# Minibinder variants against an Rrf2-like transcriptional regulator

The target is the bacterial putative HTH-type transcriptional regulator rrf2-like.

Target sequence: MESHTPFSSGSIYIVIFVTLSTQSLLMISKKTKYALNALVHLAKKFEQGPVLISYISEQENIPQKFLEAILLDLKNAGILASKKGKGGGYYLIKPPEEVNVADVMRLLDGPIALLPCVTYKYYERCEECKDEETCGIRDVFMAVRNETVQILKQNTLASIIGKESVQK

Starting binder sequence: DFINRIEYQILRVAFRKAMEIMKEAAKNAGDKEALEKIEKIAEEIDKIFDEIFEILDKEEANQ

Co-folded model of the target and the binder:
């Protein structure tokens, strides 16, 4: 980045590429969106007993078979528990302030990355810097990725519920 | 709706980092006119994000 022409047209194209790539890659997956909606529903009922899958499916407009798989994944990760029998269902066992969007995304979608080569965990697998220009772009995407992860971590189930009722 | 907010927050981060790179490049080149233009554009776009978040706040309040 410290070349003799730091404000060259190459630098401008890198900026445009980073911005547009981030925009095209920002979509939280459908699975994760369903999971977050279900988790917010359960967080609103924290410590108020189990909630039936069919009720969550109806209230949150999530196909029930898809929701069943999601809730099982969340249970296996220790975020939810289930109760069998009459009066049973799923319930949140972690406090809502301890469950954040970053952890849910990592669980359901894997490492958070804007490009495969900028995944912090898998960086060395990417075979990545074919040349020095590519390495400079990688550093920029890493910075964006790291701040993105911080935003995702700051959004807990508790903060999401609180923001729905807060006036600016 | 909170998902849309999170996605816009992420987009704002990407934009701000892109603008920081442009500002630093203009500063290193000694191009004060370019720097002022970039700062003005960055402020205008940041204001657009503020308006987006205000709209999302109103939608959440209506639910």
């Amino acid at each position: 980045m410290e070349s003799h022409t730091p404000f060259s047209s190459g630098s401008i194209y890198i900026v445009i590429f980073v911005t547009l790539s981030t925009q095209s890659l920002l979509m939280i997956s459908k699975k994760t969106k369903y999971a977050l909606n279900a988790l917010v529903h359960l967080a609103k009922k924290f410590e108020q007993g189990p909630v039936l899958i069919s009720y969550i499916s109806e209230q949150e407009n999530i196909p029930q078979k898809f929701l069943e798989a999601i809730l099982l994944d969340l249970k296996n990760a220790g975020i939810l528990a289930s109760k069998k029998g009459k009066g049973g269902g799923y319930y949140l066992i972690k406090p809502p302030e301890e469950v954040n969007v970053a952890d849910v995304m990592r669980l359901l979608d894997g490492p958070i990355a804007l490009l495969p080569c900028v995944t912090y965990k898998y960086y060395e697998r990417c075979e990545e810097c074919k040349d020095e220009e590519t390495c400079g772009i990688r550093d920029v995407f890493m910075a964006v990725r790291n701040e993105t992860v911080q935003i995702l971590k700051q959004n807990t189930l508790a903060s999401i519920i609180g923001k729905e009722s807060v006036q600016k | 709706d909170f998902i849309n907010r999170i996605e816009y927050q992420i987009l704002r981060v990407a934009f701000r980092k892109a603008m920081e790179i442009m500002k630093e490049a203009a500063k290193n080149a000694g191009d004060k006119e370019a720097l002022e233009k970039i700062e003005k554009i960055a402020e205008e776009i940041d204001k657009i994000f503020d308006e987006i978040f205000e709209i999302l706040d109103k939608e959440e309040a209506n639910q």

All the structures and binding outcomes here come from computation, and none has been measured.

## Step 1: Alanine 14 to phenylalanine

Predicted affinity after mutating alanine 14 to phenylalanine stands about level with that of the starting design. Ala14, on the binder's first helix, rests against the target's Thr22. The ring keeps that contact and adds target Val144, while binder Leu11 also reaches Thr22. However, binder Lys17 loses its salt bridge to target Glu147, and binder Ala18 leaves target Val15. The gains and losses may cancel, and the start remains the running best.

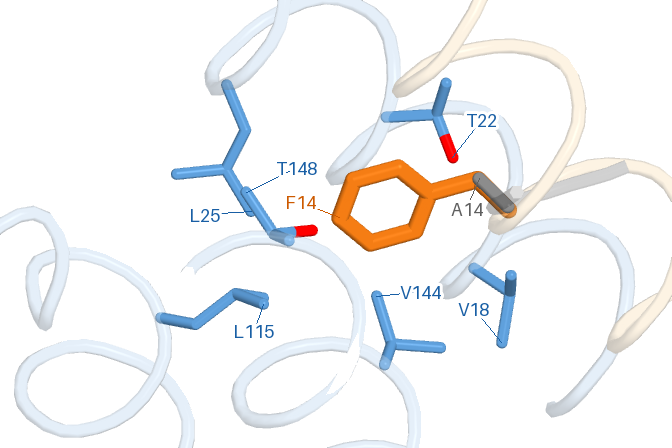
Alanine 14 (gray) to phenylalanine (orange), with target residues in blue, including Thr22 and Val144. These views use one predicted model apiece and draw its polar contacts as dashes; the text follows the consensus of the predictions, so the two can differ.

## Step 2: Glutamine 9 to isoleucine

The glutamine 9 to isoleucine variant's affinity is estimated to be lower than that of the running best. Gln9, on the first helix, lies against the target's Ile151. A hydrophobic replacement sounds reasonable there, but the variant yields no reliable pose, so contacts can't explain the loss.

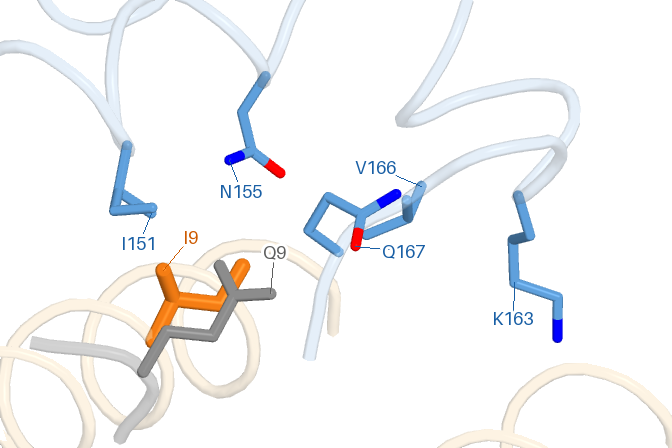
Glutamine 9 to isoleucine, with target Ile151 and Asn155.

## Step 3: Glutamate 24 to lysine

Mutating glutamate 24 to lysine is predicted to raise binding to the target. Neither residue makes a consistent target contact from this first-helix position, so the contacts leave the gain unexplained. Removing a negative charge might help at a distance, but that is a guess. Lys24 is carried forward.

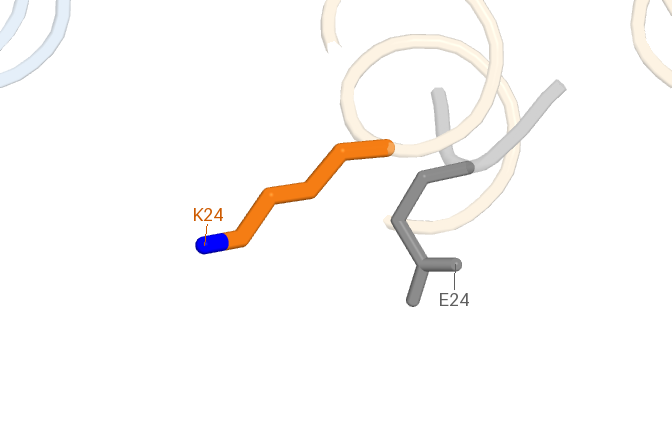
Glutamate 24 to lysine, with no target residue near enough to show.

## Step 4: Alanine 14 to phenylalanine

With Lys24 in place, alanine 14 to phenylalanine is likely a setback. Here Ala14 already touches the target's Thr22 and Val144. The ring keeps Val144 and trades Thr22 for target Leu26 and Leu114 as the binder shifts. Binder Lys17 swaps target Ala143 for Val140, binder Ile41 picks up target Phe7, and binder Ala18 loses target Val15. My inference is that the ring fits only by moving the helix to a less favorable position. Ala14 stays.

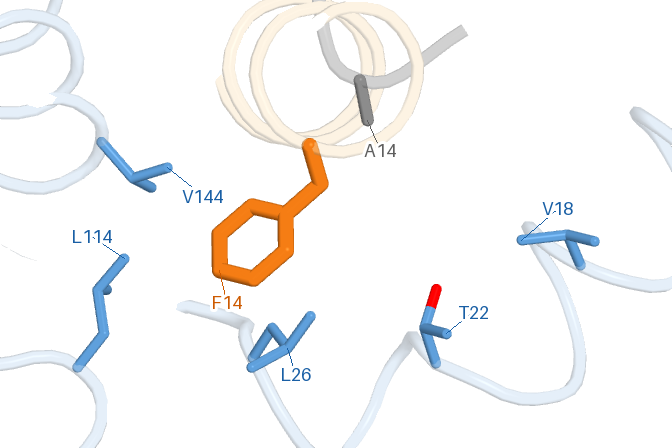
Alanine 14 to phenylalanine, with target Thr22, Leu26, Leu114 and Val144.

## Step 5: Lysine 17 to glycine

Here's my read on lysine 17 to glycine: probably a gain in modelled affinity. Lys17, on the first helix, lies against the target's Ala143 and Val144 and forms a salt bridge with its Glu147. Glycine only grazes target Val140 and Val144, and the binder shifts. Giving up a salt bridge for a poor helix former is usually costly, so I suspect that clearing the side chain lets the helices settle together better. Gly17 joins Lys24 in the running best.

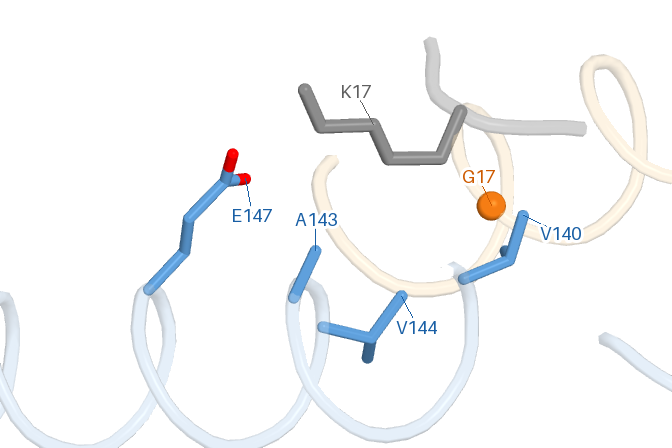
Lysine 17 to glycine, with target Val140, Ala143, Val144 and Glu147.

## Step 6: Phenylalanine 2 to methionine

Computed affinity after phenylalanine 2 to methionine falls below that of the running best. Phe2, at the start of the first helix, sits against the target's Leu36, Val40 and Ile160. Methionine keeps Ile160 and reaches target Lys163, but lets go of Leu36 and Val40. A broad ring seems to span this hydrophobic patch better than a thin, flexible chain.

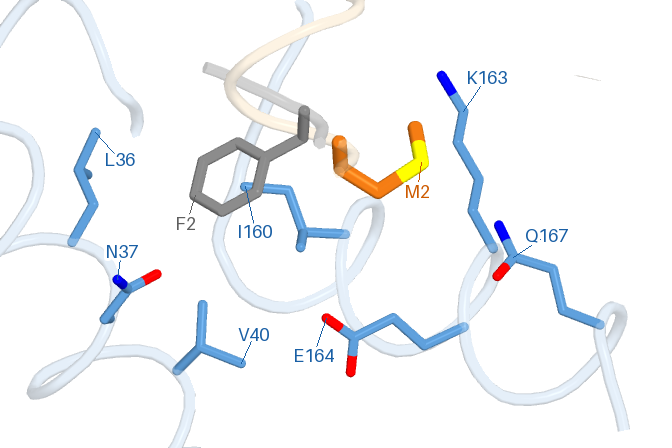
Phenylalanine 2 to methionine, with target Leu36, Val40, Ile160 and Lys163.

## Step 7: Glycine 17 to alanine

The glycine 17 to alanine variant is estimated to bind more weakly than the running best. Both residues just brush the target's Val140 and Val144, so the contacts don't separate them. Since alanine normally suits a helix better, the result suggests that even a methyl group hinders close approach here. Gly17 stays.

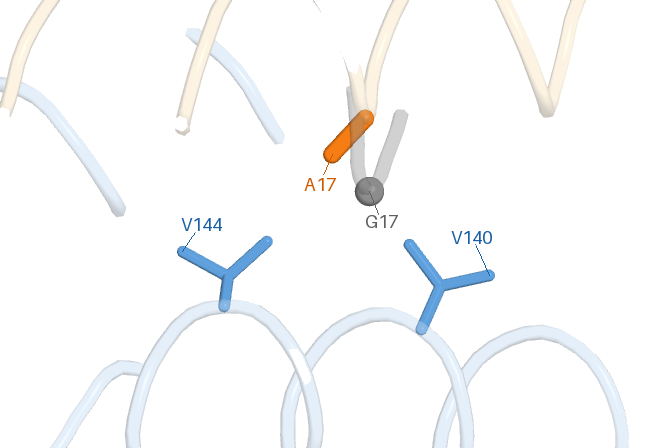
Glycine 17 to alanine, with target Val140 and Val144.

## Step 8: Glutamate 44 to valine

Changing glutamate 44 to valine is expected to leave binding essentially intact. This position is on the binder's second helix, and neither side chain holds a steady contact with the target. That probably explains why swapping a charge for a hydrophobic group matters so little. The mutation isn't kept.

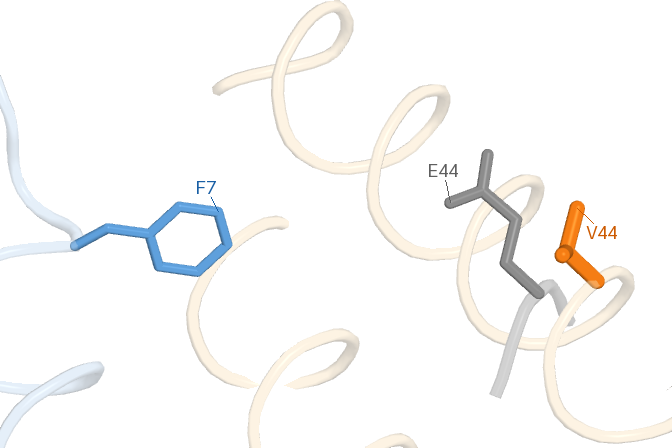
Glutamate 44 to valine, with target Phe7.

## Step 9: Phenylalanine 2 to aspartate

Phenylalanine 2 to aspartate is likely a setback for predicted binding. Aspartate still touches the target's Ile160, but loses its Leu36 and Val40 and places a negative charge near its Glu164. As with methionine, poorer coverage of the hydrophobic patch is a plausible cause, and charge repulsion may add to it.

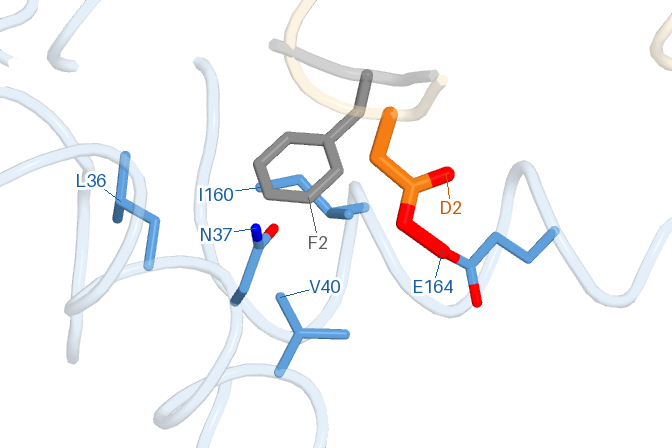
Phenylalanine 2 to aspartate, with target Leu36, Val40, Ile160 and Glu164.

## Step 10: Alanine 14 to phenylalanine

My read on alanine 14 to phenylalanine, now alongside Gly17 and Lys24: probably a gain in predicted affinity. Where alanine touches the target's Thr22, the ring lies against its Gln23 and Val144. Binder Glu7 loses its hydrogen bond to the backbone of target Ile28, apparently an affordable cost.

The only sequence difference from step 4 is at binder position 17, about one helical turn away. Removing that lysine may give the ring room to pack well. Phe14 is carried forward.

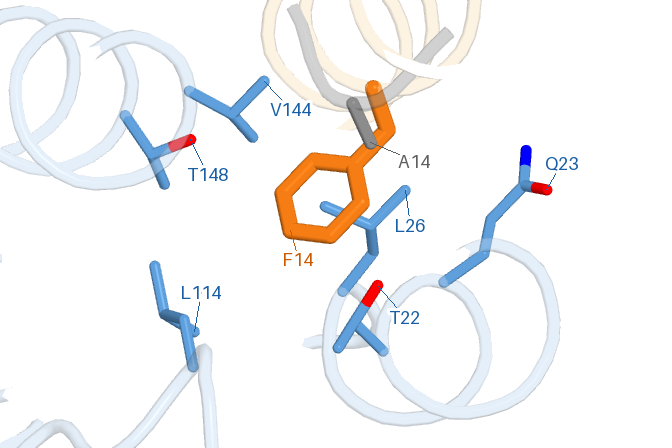
Alanine 14 to phenylalanine, with target Thr22, Gln23 and Val144.

## Step 11: Isoleucine 21 to methionine

Modelled affinity after isoleucine 21 to methionine stands below that of the running best. Ile21, on the first helix, meets the target's Ile137 and Val140. Methionine retains Val140 but exchanges Ile137 for target Ile16 and Phe141. The extra reach may not repay losing Ile137 and immobilizing a more flexible side chain.

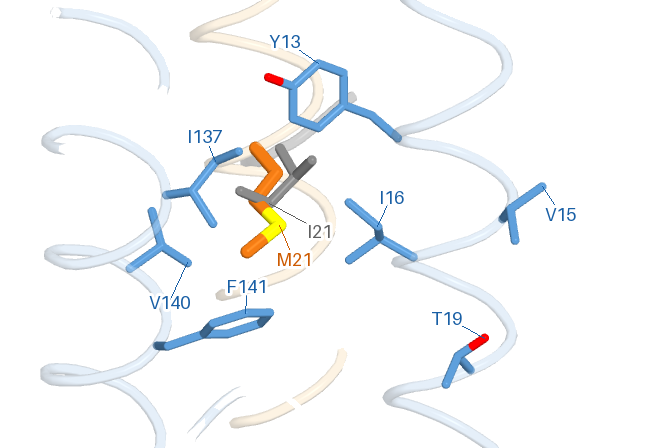
Isoleucine 21 to methionine, with target Ile16, Ile137, Val140 and Phe141.

## Step 12: Valine 13 to leucine

The valine 13 to leucine variant's affinity is estimated to be far lower than that of the running best. Val13, in the middle of the first helix, nestles against the target's Val144 and Glu147. Leucine keeps Glu147 but moves from Val144 to target Ile151. Binder Glu7 regains its hydrogen bond to the target's Ile28 backbone, while binder Phe14 loses target Gln23. The longer side chain probably upsets a close fit shared with the neighboring ring.

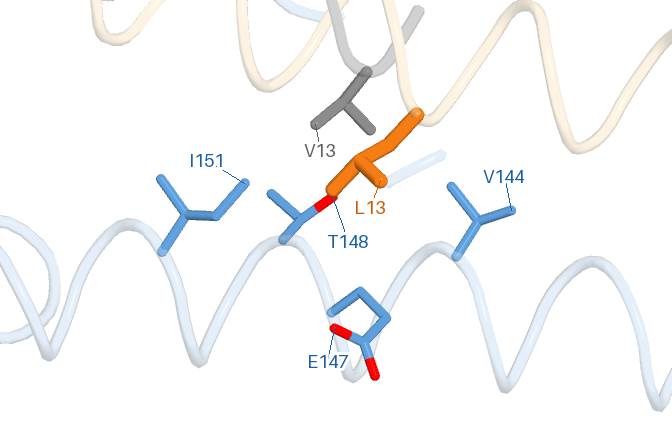
Valine 13 to leucine, with target Val144, Glu147 and Ile151.

## Step 13: Isoleucine 6 to tyrosine

Mutating isoleucine 6 to tyrosine is predicted to lower binding sharply. Ile6, on the first helix, rests on Asn155 in a target loop. The variant can't be placed on the target with confidence, so there are no new contacts to interpret. The ring may simply be too large for this spot.

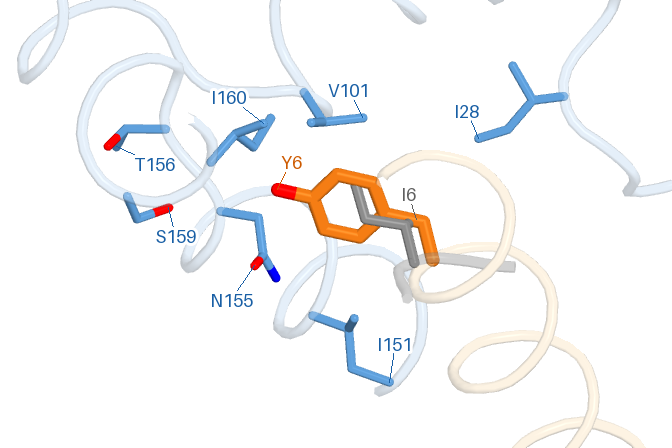
Isoleucine 6 to tyrosine, with target Ile28, Val101, Ile151 and Asn155.

## Step 14: Isoleucine 6 to glycine

Isoleucine 6 to glycine is likely a major setback. It removes the side chain that meets the target's Asn155 and may loosen the helix, and again no trustworthy pose emerges. Taken with the tyrosine result, this suggests that the site prefers a medium-sized side chain. Ile6 stays.

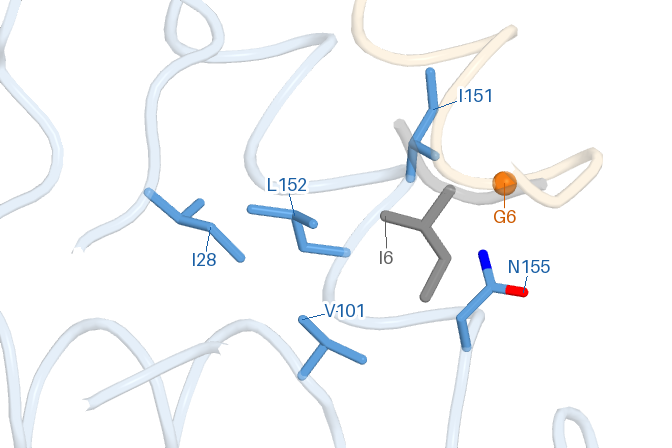
Isoleucine 6 to glycine, with target Ile28, Val101, Leu152 and Asn155.

## Step 15: Arginine 12 to glutamine

Here's my read on arginine 12 to glutamine: probably no real difference in computed affinity. Although this position is on the first helix, neither residue engages the target consistently, so the positive charge appears dispensable. The running best keeps Arg12.

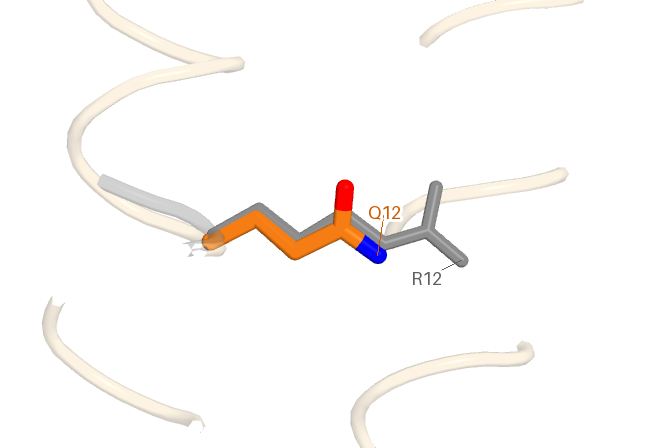
Arginine 12 to glutamine, with no target residue close enough to appear.

## Step 16: Lysine 24 to tyrosine

Predicted affinity after lysine 24 to tyrosine stands roughly level with that of the running best. In the current design, Lys24 does reach the target, lying against Gly136 and Val140. Tyrosine keeps Gly136, drops Val140, adds target Tyr13 and Glu133, and hydrogen-bonds to the backbone of target Glu132. It looks like an even trade, which suggests a positive charge isn't essential here. Lys24 stays.

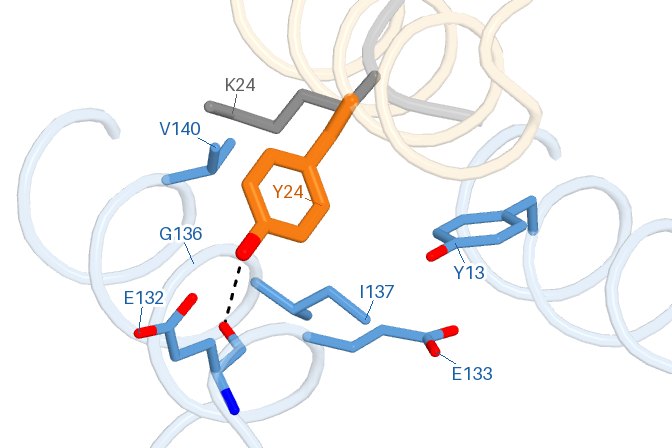
Lysine 24 to tyrosine, with target Tyr13, Glu132, Glu133, Gly136 and Val140.

## Step 17: Glutamine 9 to tryptophan

The glutamine 9 to tryptophan variant is estimated to bind far more weakly than the running best. Tryptophan leaves the target's Ile151 for its Val101, Leu152, Asn155, Ser159, Ile160 and Val166, hydrogen-bonding to both the backbone and side chain of Ser159. These contacts belong to a different binding pose, however. Accommodating the bulky ring probably costs the binder its better overall arrangement.

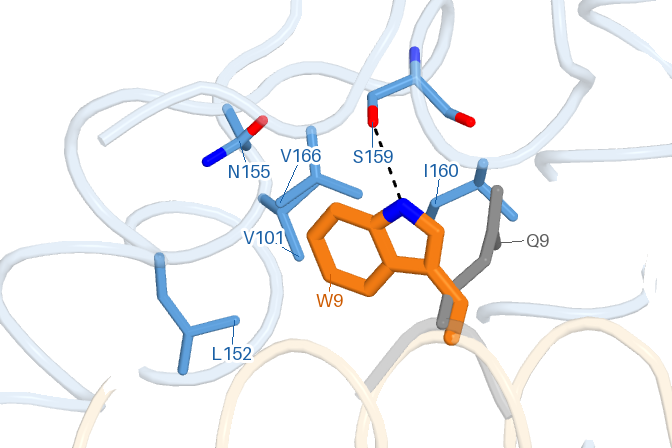
Glutamine 9 to tryptophan, with the old binder overlaid on the new pose, near target Val101, Leu152, Asn155 and Ser159.

## Step 18: Lysine 24 to asparagine

Changing lysine 24 to asparagine is expected to lower binding. Lysine lies along the target's Gly136 and Val140, whereas the shorter, polar asparagine only skims Val140. Given that tyrosine is tolerated, reach and some nonpolar surface seem to be what count here. Lys24 is retained.

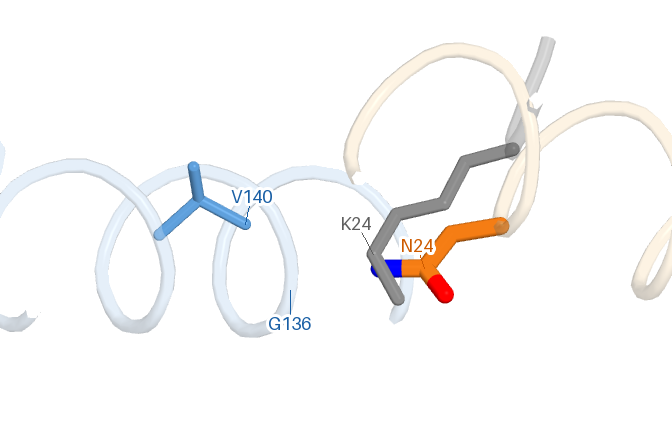
Lysine 24 to asparagine, with target Gly136 and Val140.

## The best design overall

The step 10 design ranks highest, with predicted binding far better than the start's and a confidently modelled interface. It carries glutamate 24 to lysine, lysine 17 to glycine and alanine 14 to phenylalanine.

Final binder sequence: DFINRIEYQILRVFFRGAMEIMKKAAKNAGDKEALEKIEKIAEEIDKIFDEIFEILDKEEANQ

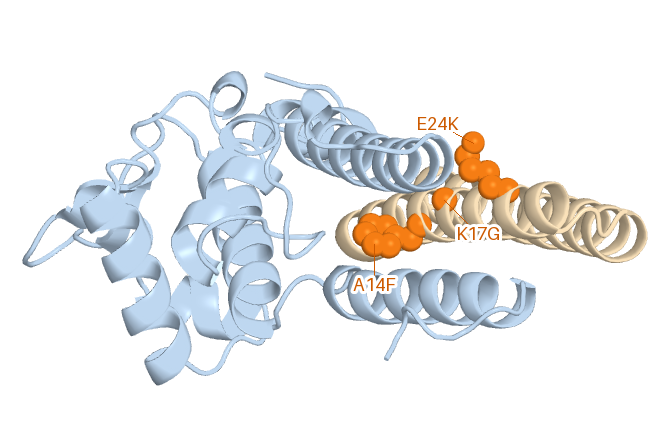
The final complex, with the target in pale blue, the binder in pale orange and the side chains that differ from the start as orange spheres.

## What this target wants from a binder

The predictions favor a largely hydrophobic interface carried by the binder's first helix. Near its start, they prefer aromatic Phe2 across target Leu36, Val40 and Ile160, medium-sized Ile6 on target Asn155, and Gln9 against target Ile151. Binder Ile3 and Glu7 meet target Lys33 through packing and a salt bridge respectively, and binder Ile10 touches target Thr148 and Leu152, though these positions go untested.

Farther along, the favored combination is compact Val13 and aromatic Phe14 against target Val144, with no side chain at binder position 17. The ring helps only in the design that has Gly17. Branched Ile21 suits target Ile137 and Val140, and binder position 24 does best with a far-reaching side chain, either lysine or tyrosine.

The predictions argue against methionine or aspartate at binder position 2, very large or very small residues at 6, isoleucine or tryptophan at 9, added bulk at 13 or 17, methionine at 21, and glutamate or asparagine at 24. They favor side chains that suit the fit of the whole helix, even over ones that make more contacts of their own.